# Nanobody substitutions against an Xcc1710-like domain

The starting design is a nanobody (VHH) that sits against helix, strand and loop residues of a bacterial Xcc1710-like domain-containing protein, mainly through CDR3. All structures and effects on binding are computer predictions, not measurements.

Target sequence: MKFILDDNNSGHAIQNYGAFEITISGKVYRESLVIMPERIIPEWRPARFQELKQEDFAQLASLTPEIVVLGTGSKQHFPDHQLIRPLLEHQIGLEVMATDAACRTYNILMSEGRRVAAALIMIGE

Starting design: EVQLVESGGGLVQAGGSLRLSCAASGRTSGIAIMGWFRQAPGKERTFVARIYWKSGITYYADSVKGRFTISRDNAKNTVYLQMNSLKPEDTAIYYCAAMQLNEGGLLTKYWGQGTQVTVSS

Computed backbone of the complex, before any changes:
């Protein structure tokens, strides 16, 4: 207990992940989410990769990260160029990968002090 | 495991200064972030300052900007909090924290036992 305490209001970290769940700062999330070091958006609109719209990327751009890590679920899927235009227009970097890799990548970037936002679709079946 | 030991707390008059230290020991490889939090009586623990170990980038809570400075000594695995212009509102137990990145890409957070800082008027 005294060596591991998950209470981090200004440096959120991903502690675990699995099918339909991601653990952040001691809480289990079961729906798509966006995580930043300072903020969690627990109900991000797209439940599946195929539901992504340009407006979802516009929302991410409005958070003003330097880089977005997109976790597309169980497998890597690349969004159409038109969808990511809001990120391009704001010169925000984008890395796309399966959600398990996205969780690990978020932790690395956050631990290096980068202004990262990870947009995570749950790992499904 | 990582153990964190804070020191430097005490009683000080308003306007005074204190310097807190936190030494990390044990398996310290992979420590990526160290920082300070504080908890006033009857209140929740709140962020004070953090420093990213590799880059040296620092962040501060608005309430302490300009008065507190976080720094590190990589060779000693030690983080410091220089607290100047102390106010009674700074009275709290100050906790050191560290985040360690393991080989699997997951982060573990460790806490020290805390050191009391009391600022009298």
């Amino acid at each position: 207990m005294k060596f591991i305490l998950d209470d981090n209001n200004s440096g959120h970290a991903i502690q675990n992940y699995g099918a339909f769940e991601i653990t952040i700062s001691g809480k289990v999330y079961r729906e798509s989410l966006v995580i930043m070091p300072e903020r969690i958006i627990p109900e991000w609109r797209p439940a599946r990769f195929q539901e992504l719209k340009q407006e979802d990327f516009a929302q991410l751009a409005s958070l003003t990260p330097e880089i977005v890590v997109l976790g597309t679920g169980s497998k890597q899927h690349f969004p159409d160029h038109q969808l990511i235009r809001p990120l391009l227009e704001h010169q925000i970097g984008l890395e796309v990968m399966a959600t398990d890799a996205a969780c690990r990548t978020y932790n690395i970037l956050m631990s290096e002090g980068r202004r990262v936002a990870a947009a995570l679709i749950m790992i499904g079946e | 495991e990582v153990q964190l030991v804070e020191s430097g707390g005490g009683l000080v008059q308003a306007g005074g200064s204190l310097r807190l230290s936190c030494a990390a020991s044990g398996r310290t490889s992979g420590i990526a972030i160290m920082g300070w939090f504080r908890q006033a009586p009857g209140k929740e623990r709140t962020f004070v300052a953090r420093i990213y170990w590799k880059s040296g980038i620092t962040y501060y809570a608005d309430s302490v900007k300009g008065r507190f400075t976080i720094s590190r000594d990589n060779a000693k695995n030690t983080v410091y909090l220089q607290m100047n212009s102390l106010k009674p509102e700074d009275t709290a137990i100050y906790y050191c924290a560290a985040m360690q990145l393991n080989e699997g890409g997951l982060l573990t957070k460790y806490w020290g036992q805390g050191t009391q800082v009391t600022v009298s008027s």

Numbering is sequential along each chain and follows no antibody scheme. In the binder's CDR3, Met99 lies against target Ala13, Leu101 against Ile108, Leu106 against Gln15 and Tyr17, and Leu107 against Ala13 and Asn107. The backbone of binder Gly105 hydrogen-bonds to target Asn107. From CDR1, Ala32 meets target Ser111 and Ile33 meets Met110, while Tyr52 of CDR2 rests on Ser111 and Gly113. Framework Trp111 touches target Leu5 and hydrogen-bonds to its backbone.

Each trial makes substitutions in the baseline, the best binder so far, and is compared with it.

Trial 1. Y52F removes the hydroxyl from Tyr52, which rests on target Ser111 and Gly113. Predicted binding is essentially unchanged, and the baseline stays. Phe52 keeps those contacts and adds target Met110, suggesting that the hydroxyl contributes little.

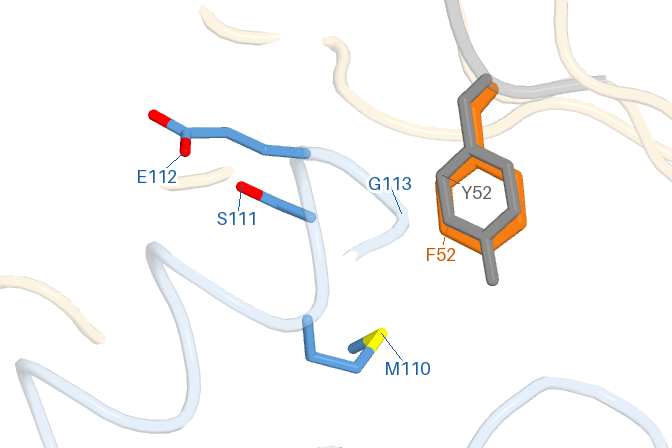
Y52F beside target Met110, Ser111, Glu112 and Gly113, with the old side chain gray, the new one orange and target residues blue. Dashes in these pictures mark polar contacts in a single prediction; the text follows the consensus of the predictions, so the two can differ.

Trial 2. A32H puts an imidazole ring on Ala32, whose methyl group meets target Ser111. The variant ranks lower and is dropped. It cannot be placed reliably on the target, so its contacts are unknown. Histidine may be too large to sit this close to the helix.

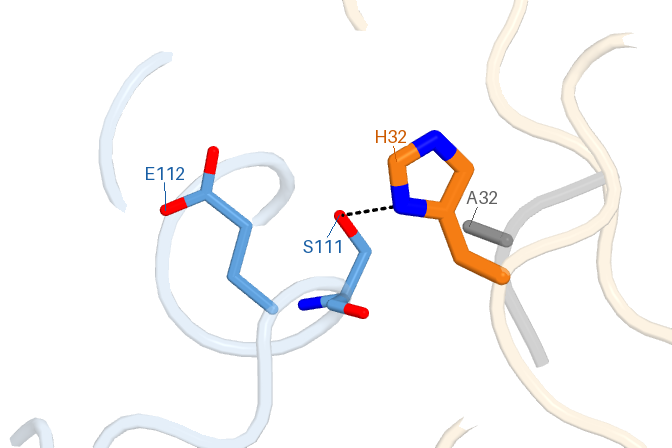
A32H with target Ser111 and Glu112.

Trial 3. L106P introduces proline in CDR3, where Leu106 lies against target Gln15 and Tyr17. Predicted affinity is lower, so leucine stays. No dependable binding geometry emerges. Proline has less reach and restricts the backbone, either of which could spoil the fit against the target strand.

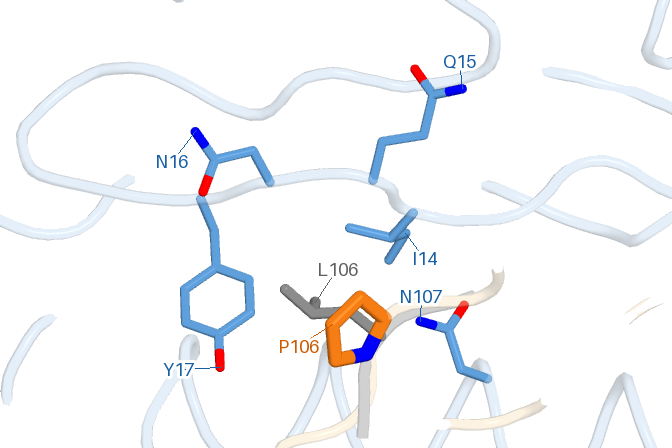
L106P with target Ile14, Gln15, Asn16, Tyr17 and Asn107.

Trial 4. R50Q and L101R are made together. Arg50 in CDR2 only grazes target Ser10 and Gly11, while Leu101 contacts target Ile108. By the model, the variant is less likely to bind, and it is set aside. Its position on the target is uncertain. A charge beside nonpolar Ile108 could be costly, but the two effects cannot be separated.

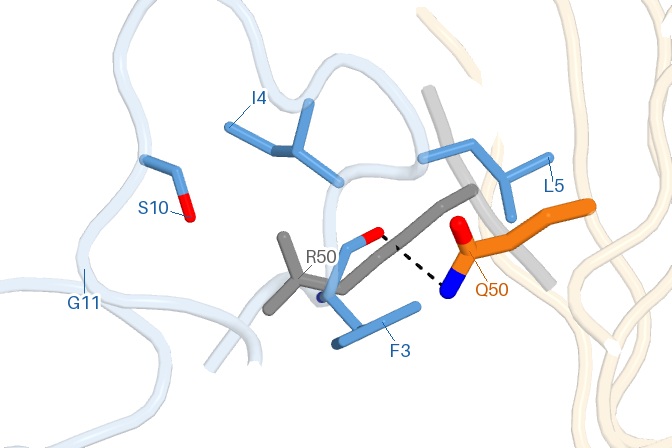
R50Q with target Phe3, Ile4, Leu5, Ser10 and Gly11.

Trial 5. A32H and R50H place histidines at Ala32, next to target Ser111, and at Arg50, which skims target Ser10 and Gly11. Predicted binding is reduced, and neither is kept. The modelled complex is too uncertain to interpret. Since A32H alone also ranks lower, this says little about His50.

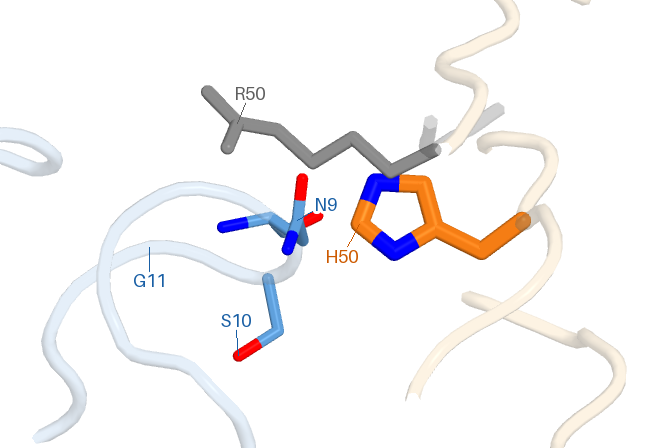
R50H with target Asn9, Ser10 and Gly11.

Trial 6. A32Y brings a large aromatic side chain to the spot where Ala32 touches target Ser111. The design ranks lower, and alanine remains. There is no trustworthy pose to inspect, but as with histidine, limited room is a plausible cause.

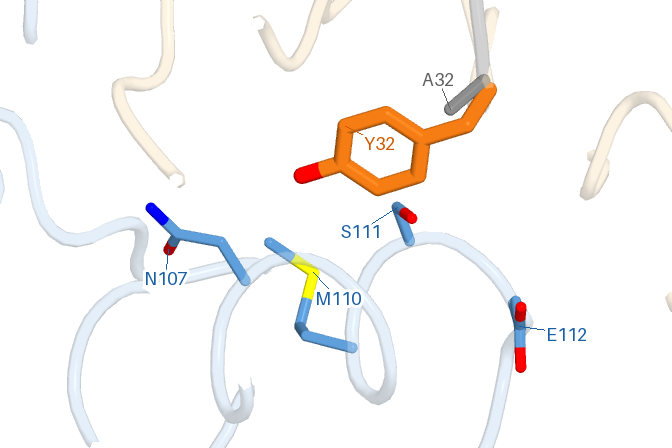
A32Y laid onto the earlier design's pose, with target Asn107, Met110, Ser111 and Glu112.

Trial 7. G105D adds an acidic side chain to Gly105, whose backbone hydrogen-bonds to target Asn107. Predicted affinity is about the same, leaving the baseline in place. Asp105 keeps the bond and reaches target Arg104 and Ile108, while binder Leu101 loses its contact with Ile108. The gain and loss may cancel.

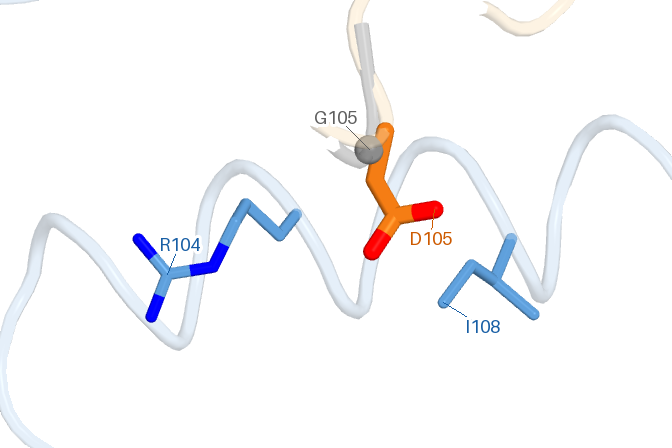
G105D with target Arg104 and Ile108.

Trial 8. G104I gives a branched, nonpolar side chain to binder Gly104, a CDR3 residue in marginal contact with target Arg104. Predicted binding is reduced, and the substitution is discarded. The binder finds no convincing placement. Isoleucine might restrict the loop's shape or leave nonpolar surface exposed to water.

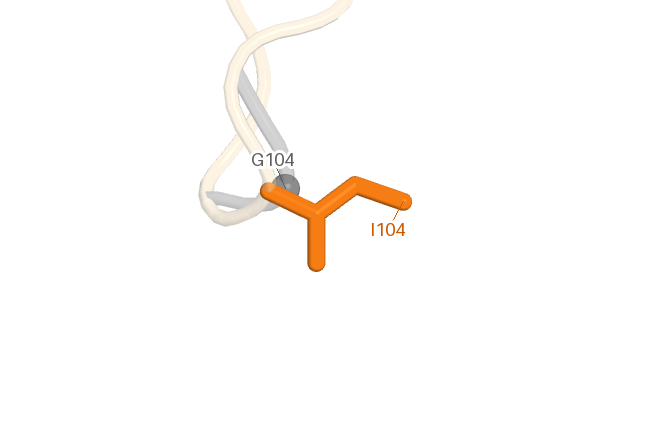
G104I, with no target residue near enough to be drawn.

Trial 9. L107M exchanges branched Leu107, which contacts target Ala13 and Asn107, for the longer, more flexible methionine. The modelled interface improves greatly, and this becomes the baseline. Met107 retains those contacts, reaches target Ser111 and forms a backbone-to-backbone hydrogen bond with Ile14. Binder Leu106 gains target Asn16, while binder Met99 loses Ala13. The unbranched side chain probably lets CDR3 settle close enough to the target strand for the main chains to bond.

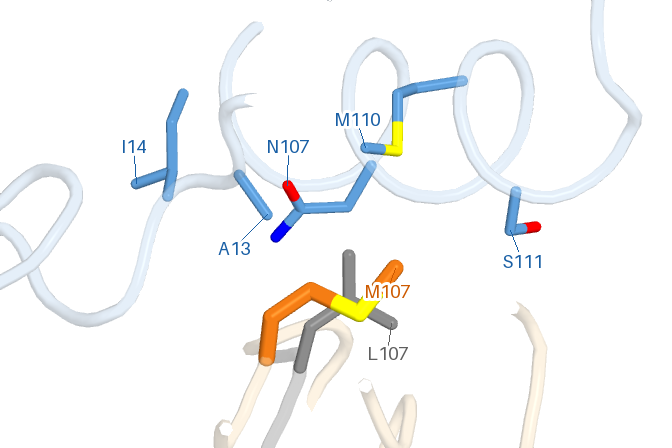
L107M with target Ala13, Ile14, Asn107, Met110 and Ser111.

Trial 10. M99W and G104E both alter CDR3, where Met99 now rests on target Gly11 and Gly104 brushes target Arg104. Predicted affinity is higher, and both enter the baseline. Trp99 hydrogen-bonds to the Gly11 backbone and lies against target Ala13 and Gln15. Glu104 still only brushes Arg104, and binder Met107 loses target Ser111. The contacts point to the indole, with its broad face and NH donor, although neither substitution is tested alone and charge attraction between Glu104 and Arg104 could contribute.

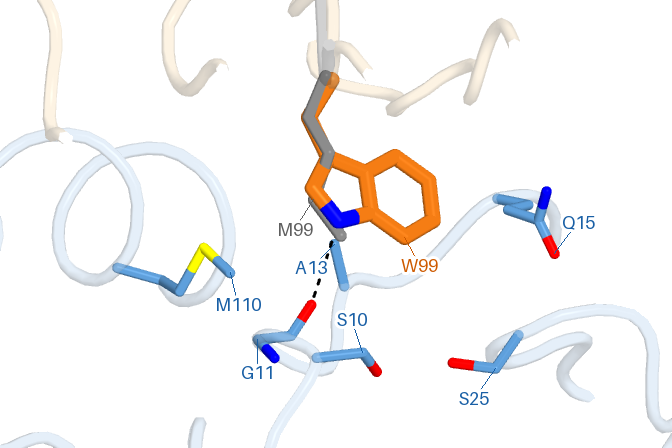
M99W with target Ser10, Gly11, Ala13, Gln15, Ser25 and Met110.

Trial 11. W99D and M107V shorten two CDR3 side chains. Trp99 engages target Gly11, Ala13 and Gln15, and Met107 engages target Ala13, Ile14 and Asn107. The variant ranks far lower and is not kept. No reliable complex is predicted. Aspartate cannot replace the indole as a hydrogen-bond donor, and valine branches right beside the backbone that bonds to Ile14, so either or both could be responsible.

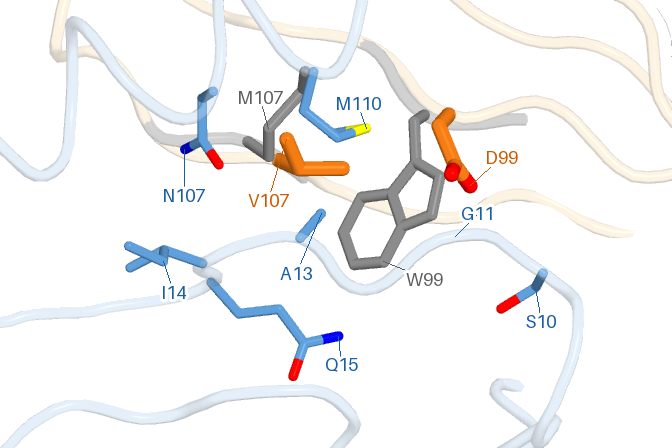
W99D and M107V with target Ser10, Gly11, Ala13, Ile14, Gln15, Asn107 and Met110.

Trial 12. R50Q puts a shorter, neutral side chain in place of Arg50, which in this baseline hydrogen-bonds to the backbone of target Asn9. The modelled interface deteriorates, so arginine stays. Gln50 touches target Ser10 and bonds to the Gly11 backbone instead. Arginine's reach or charge seems to suit this loop better.

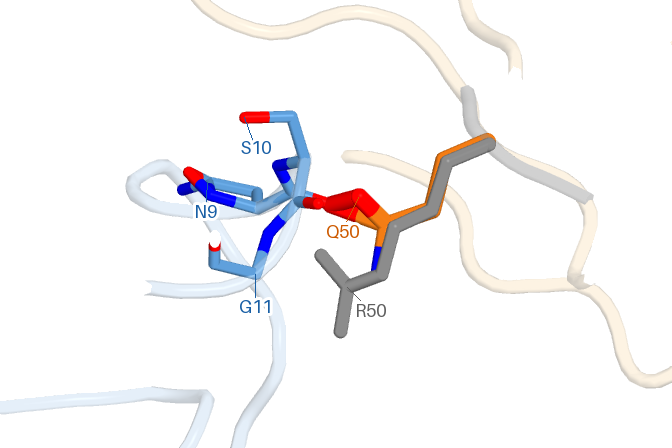
R50Q with target Asn9, Ser10 and Gly11.

Trial 13. Y52L and M107Y remove a ring from CDR2 and add one to CDR3. Tyr52 covers target Met110, Ser111 and Gly113, while Met107 meets target Ala13, Ile14 and Asn107. The pair is less likely to bind, by the model, and is dropped. Leu52 only skims target Met110 through Gly113. Tyr107 keeps methionine's contacts and adds a hydrogen bond to the backbone of target Asn107. However, binder Ala32 loses Ser111, and binder Trp99 loses its Gly11 bond and Ala13 contact. The new ring may displace Trp99, though neither substitution is isolated.

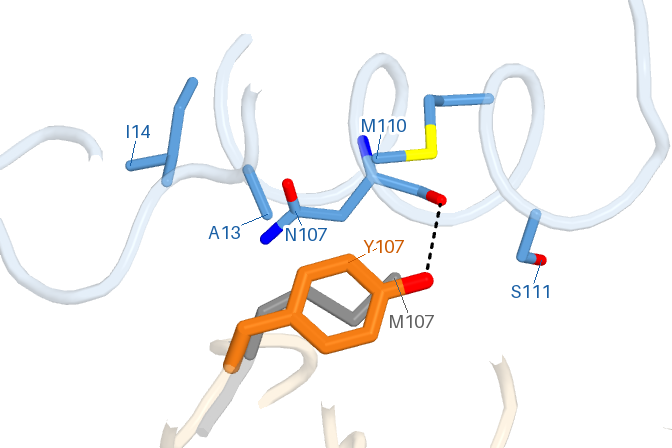
M107Y with target Ala13, Ile14, Asn107, Met110 and Ser111.

Trial 14. L101E introduces a carboxylate where Leu101 lies against target Ile108. Predicted affinity is much lower, and leucine is retained. Glu101 makes only glancing contact with target Asn107, Ile108 and Ser111, while framework Phe37 gains target Asp7. The likely cost is trading a hydrophobic contact for a charge that is hard to strip of water.

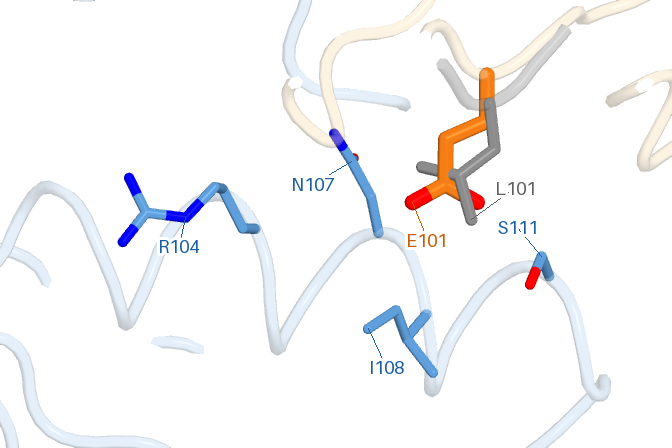
L101E with target Arg104, Asn107, Ile108 and Ser111.

Trial 15. L106H sets a polar ring where Leu106 spans target Gln15, Asn16 and Tyr17. The variant ranks about level with the baseline and does not replace it. His106 hydrogen-bonds to the Gln15 backbone and still touches Asn16 and Tyr17, but binder Trp99 loses target Ala13 and Gln15. The new bond may simply offset the lost packing.

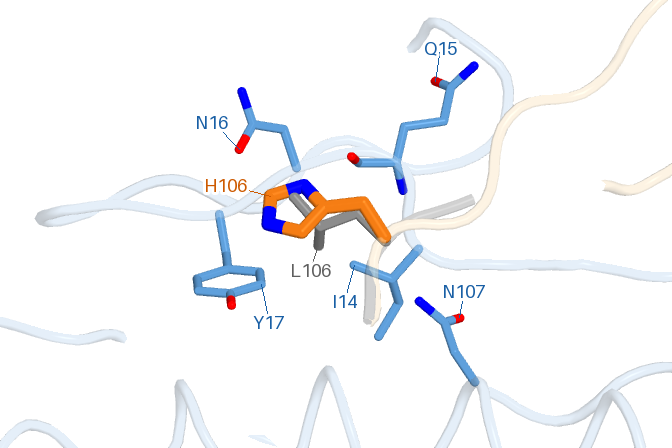
L106H with target Ile14, Gln15, Asn16, Tyr17 and Asn107.

Trial 16. A32V enlarges Ala32, beside target Ser111, and L101A trims Leu101, beside target Ile108. Predicted binding is reduced, and neither is carried forward. Val32 still meets Ser111, whereas Ala101 has no consistent contact with the target. Losing the Ile108 contact is a likely cause, in line with L101E, but a cost from valine cannot be excluded.

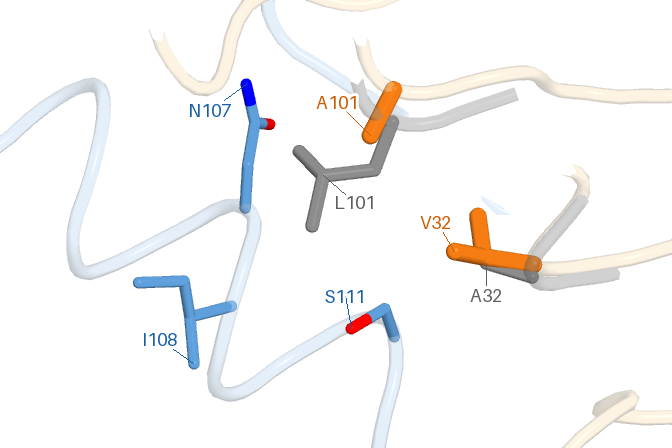
A32V and L101A with target Asn107, Ile108 and Ser111.

Trial 17. Y52T swaps Tyr52, lying over target Met110, Ser111 and Gly113, for small, polar threonine. The design ranks far higher and becomes the baseline. Thr52 only grazes target Ser111, Glu112 and Gly113. Binder Ile33 gains Ser111 as Ala32 loses it, and binder Trp99 loses target Ala13 and Gln15. These contacts do not explain so large a gain. A smaller residue may let the binder settle differently, although leucine here, paired with M107Y, ranks lower.

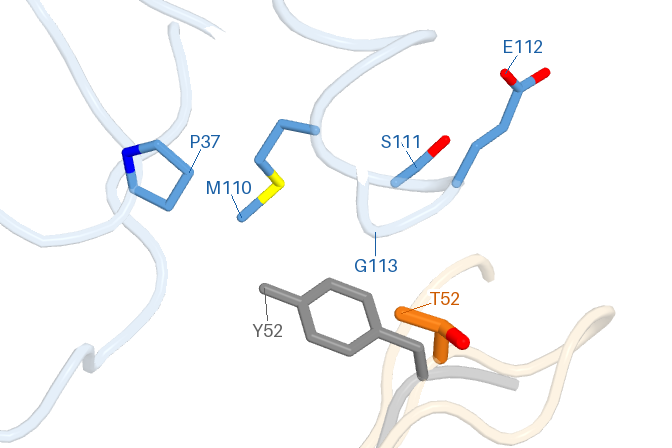
Y52T with target Pro37, Met110, Ser111, Glu112 and Gly113.

The best design overall carries Y52T, M99W, G104E and L107M. It ranks far higher than the starting design, and its interface is predicted with confidence.

Final design: EVQLVESGGGLVQAGGSLRLSCAASGRTSGIAIMGWFRQAPGKERTFVARITWKSGITYYADSVKGRFTISRDNAKNTVYLQMNSLKPEDTAIYYCAAWQLNEEGLMTKYWGQGTQVTVSS

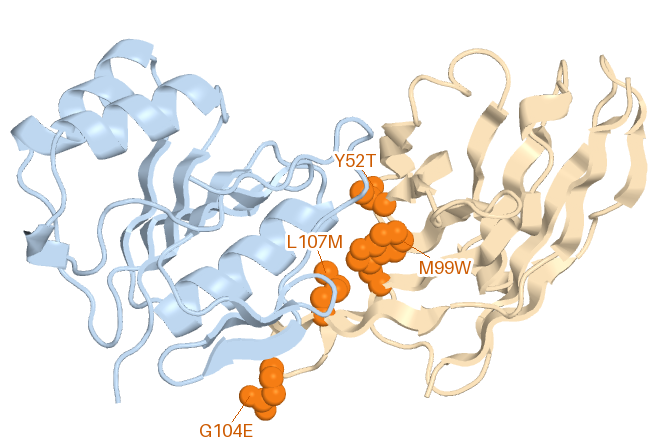
The whole final complex, with the target pale blue, the binder pale orange and the side chains that differ from the start as orange spheres.

The predictions favor a binder whose CDR3 lies along the target from Gly11 to Tyr17 while also reaching the helix at Asn107. At binder position 107 they favor flexible, unbranched methionine, with its backbone bonded to target Ile14. Tryptophan at 99, introduced together with Glu104, supplies a hydrogen bond to the backbone of target Gly11. Position 106 covers the target strand about equally well with leucine or histidine, and position 105 keeps its backbone bond to target Asn107 with glycine or aspartate.

Around this core, the predictions favor threonine over an aromatic ring at binder position 52, and the long, positive Arg50, which in the final design bonds to target Asn9 and lies along Ser10 and Gly11. Binder Phe37, Phe47, Tyr59 and Ala61 also cover the target loop from Asn8 to Ser10, Tyr59 bonds to the backbone of target Gly113, and Ile33 rests on target Met110 and Ser111, though no trial tests these positions. Nonpolar leucine is preferred at 101 wherever it is tested, even though it is not among the final design's main contacts.

The predictions argue against large rings at binder position 32, glutamine at 50, glutamate at 101, isoleucine at 104, proline at 106, and aspartate at 99 combined with valine at 107. They also suggest that an added hydrogen bond is of little use on this surface when neighbouring residues lose their contacts in exchange.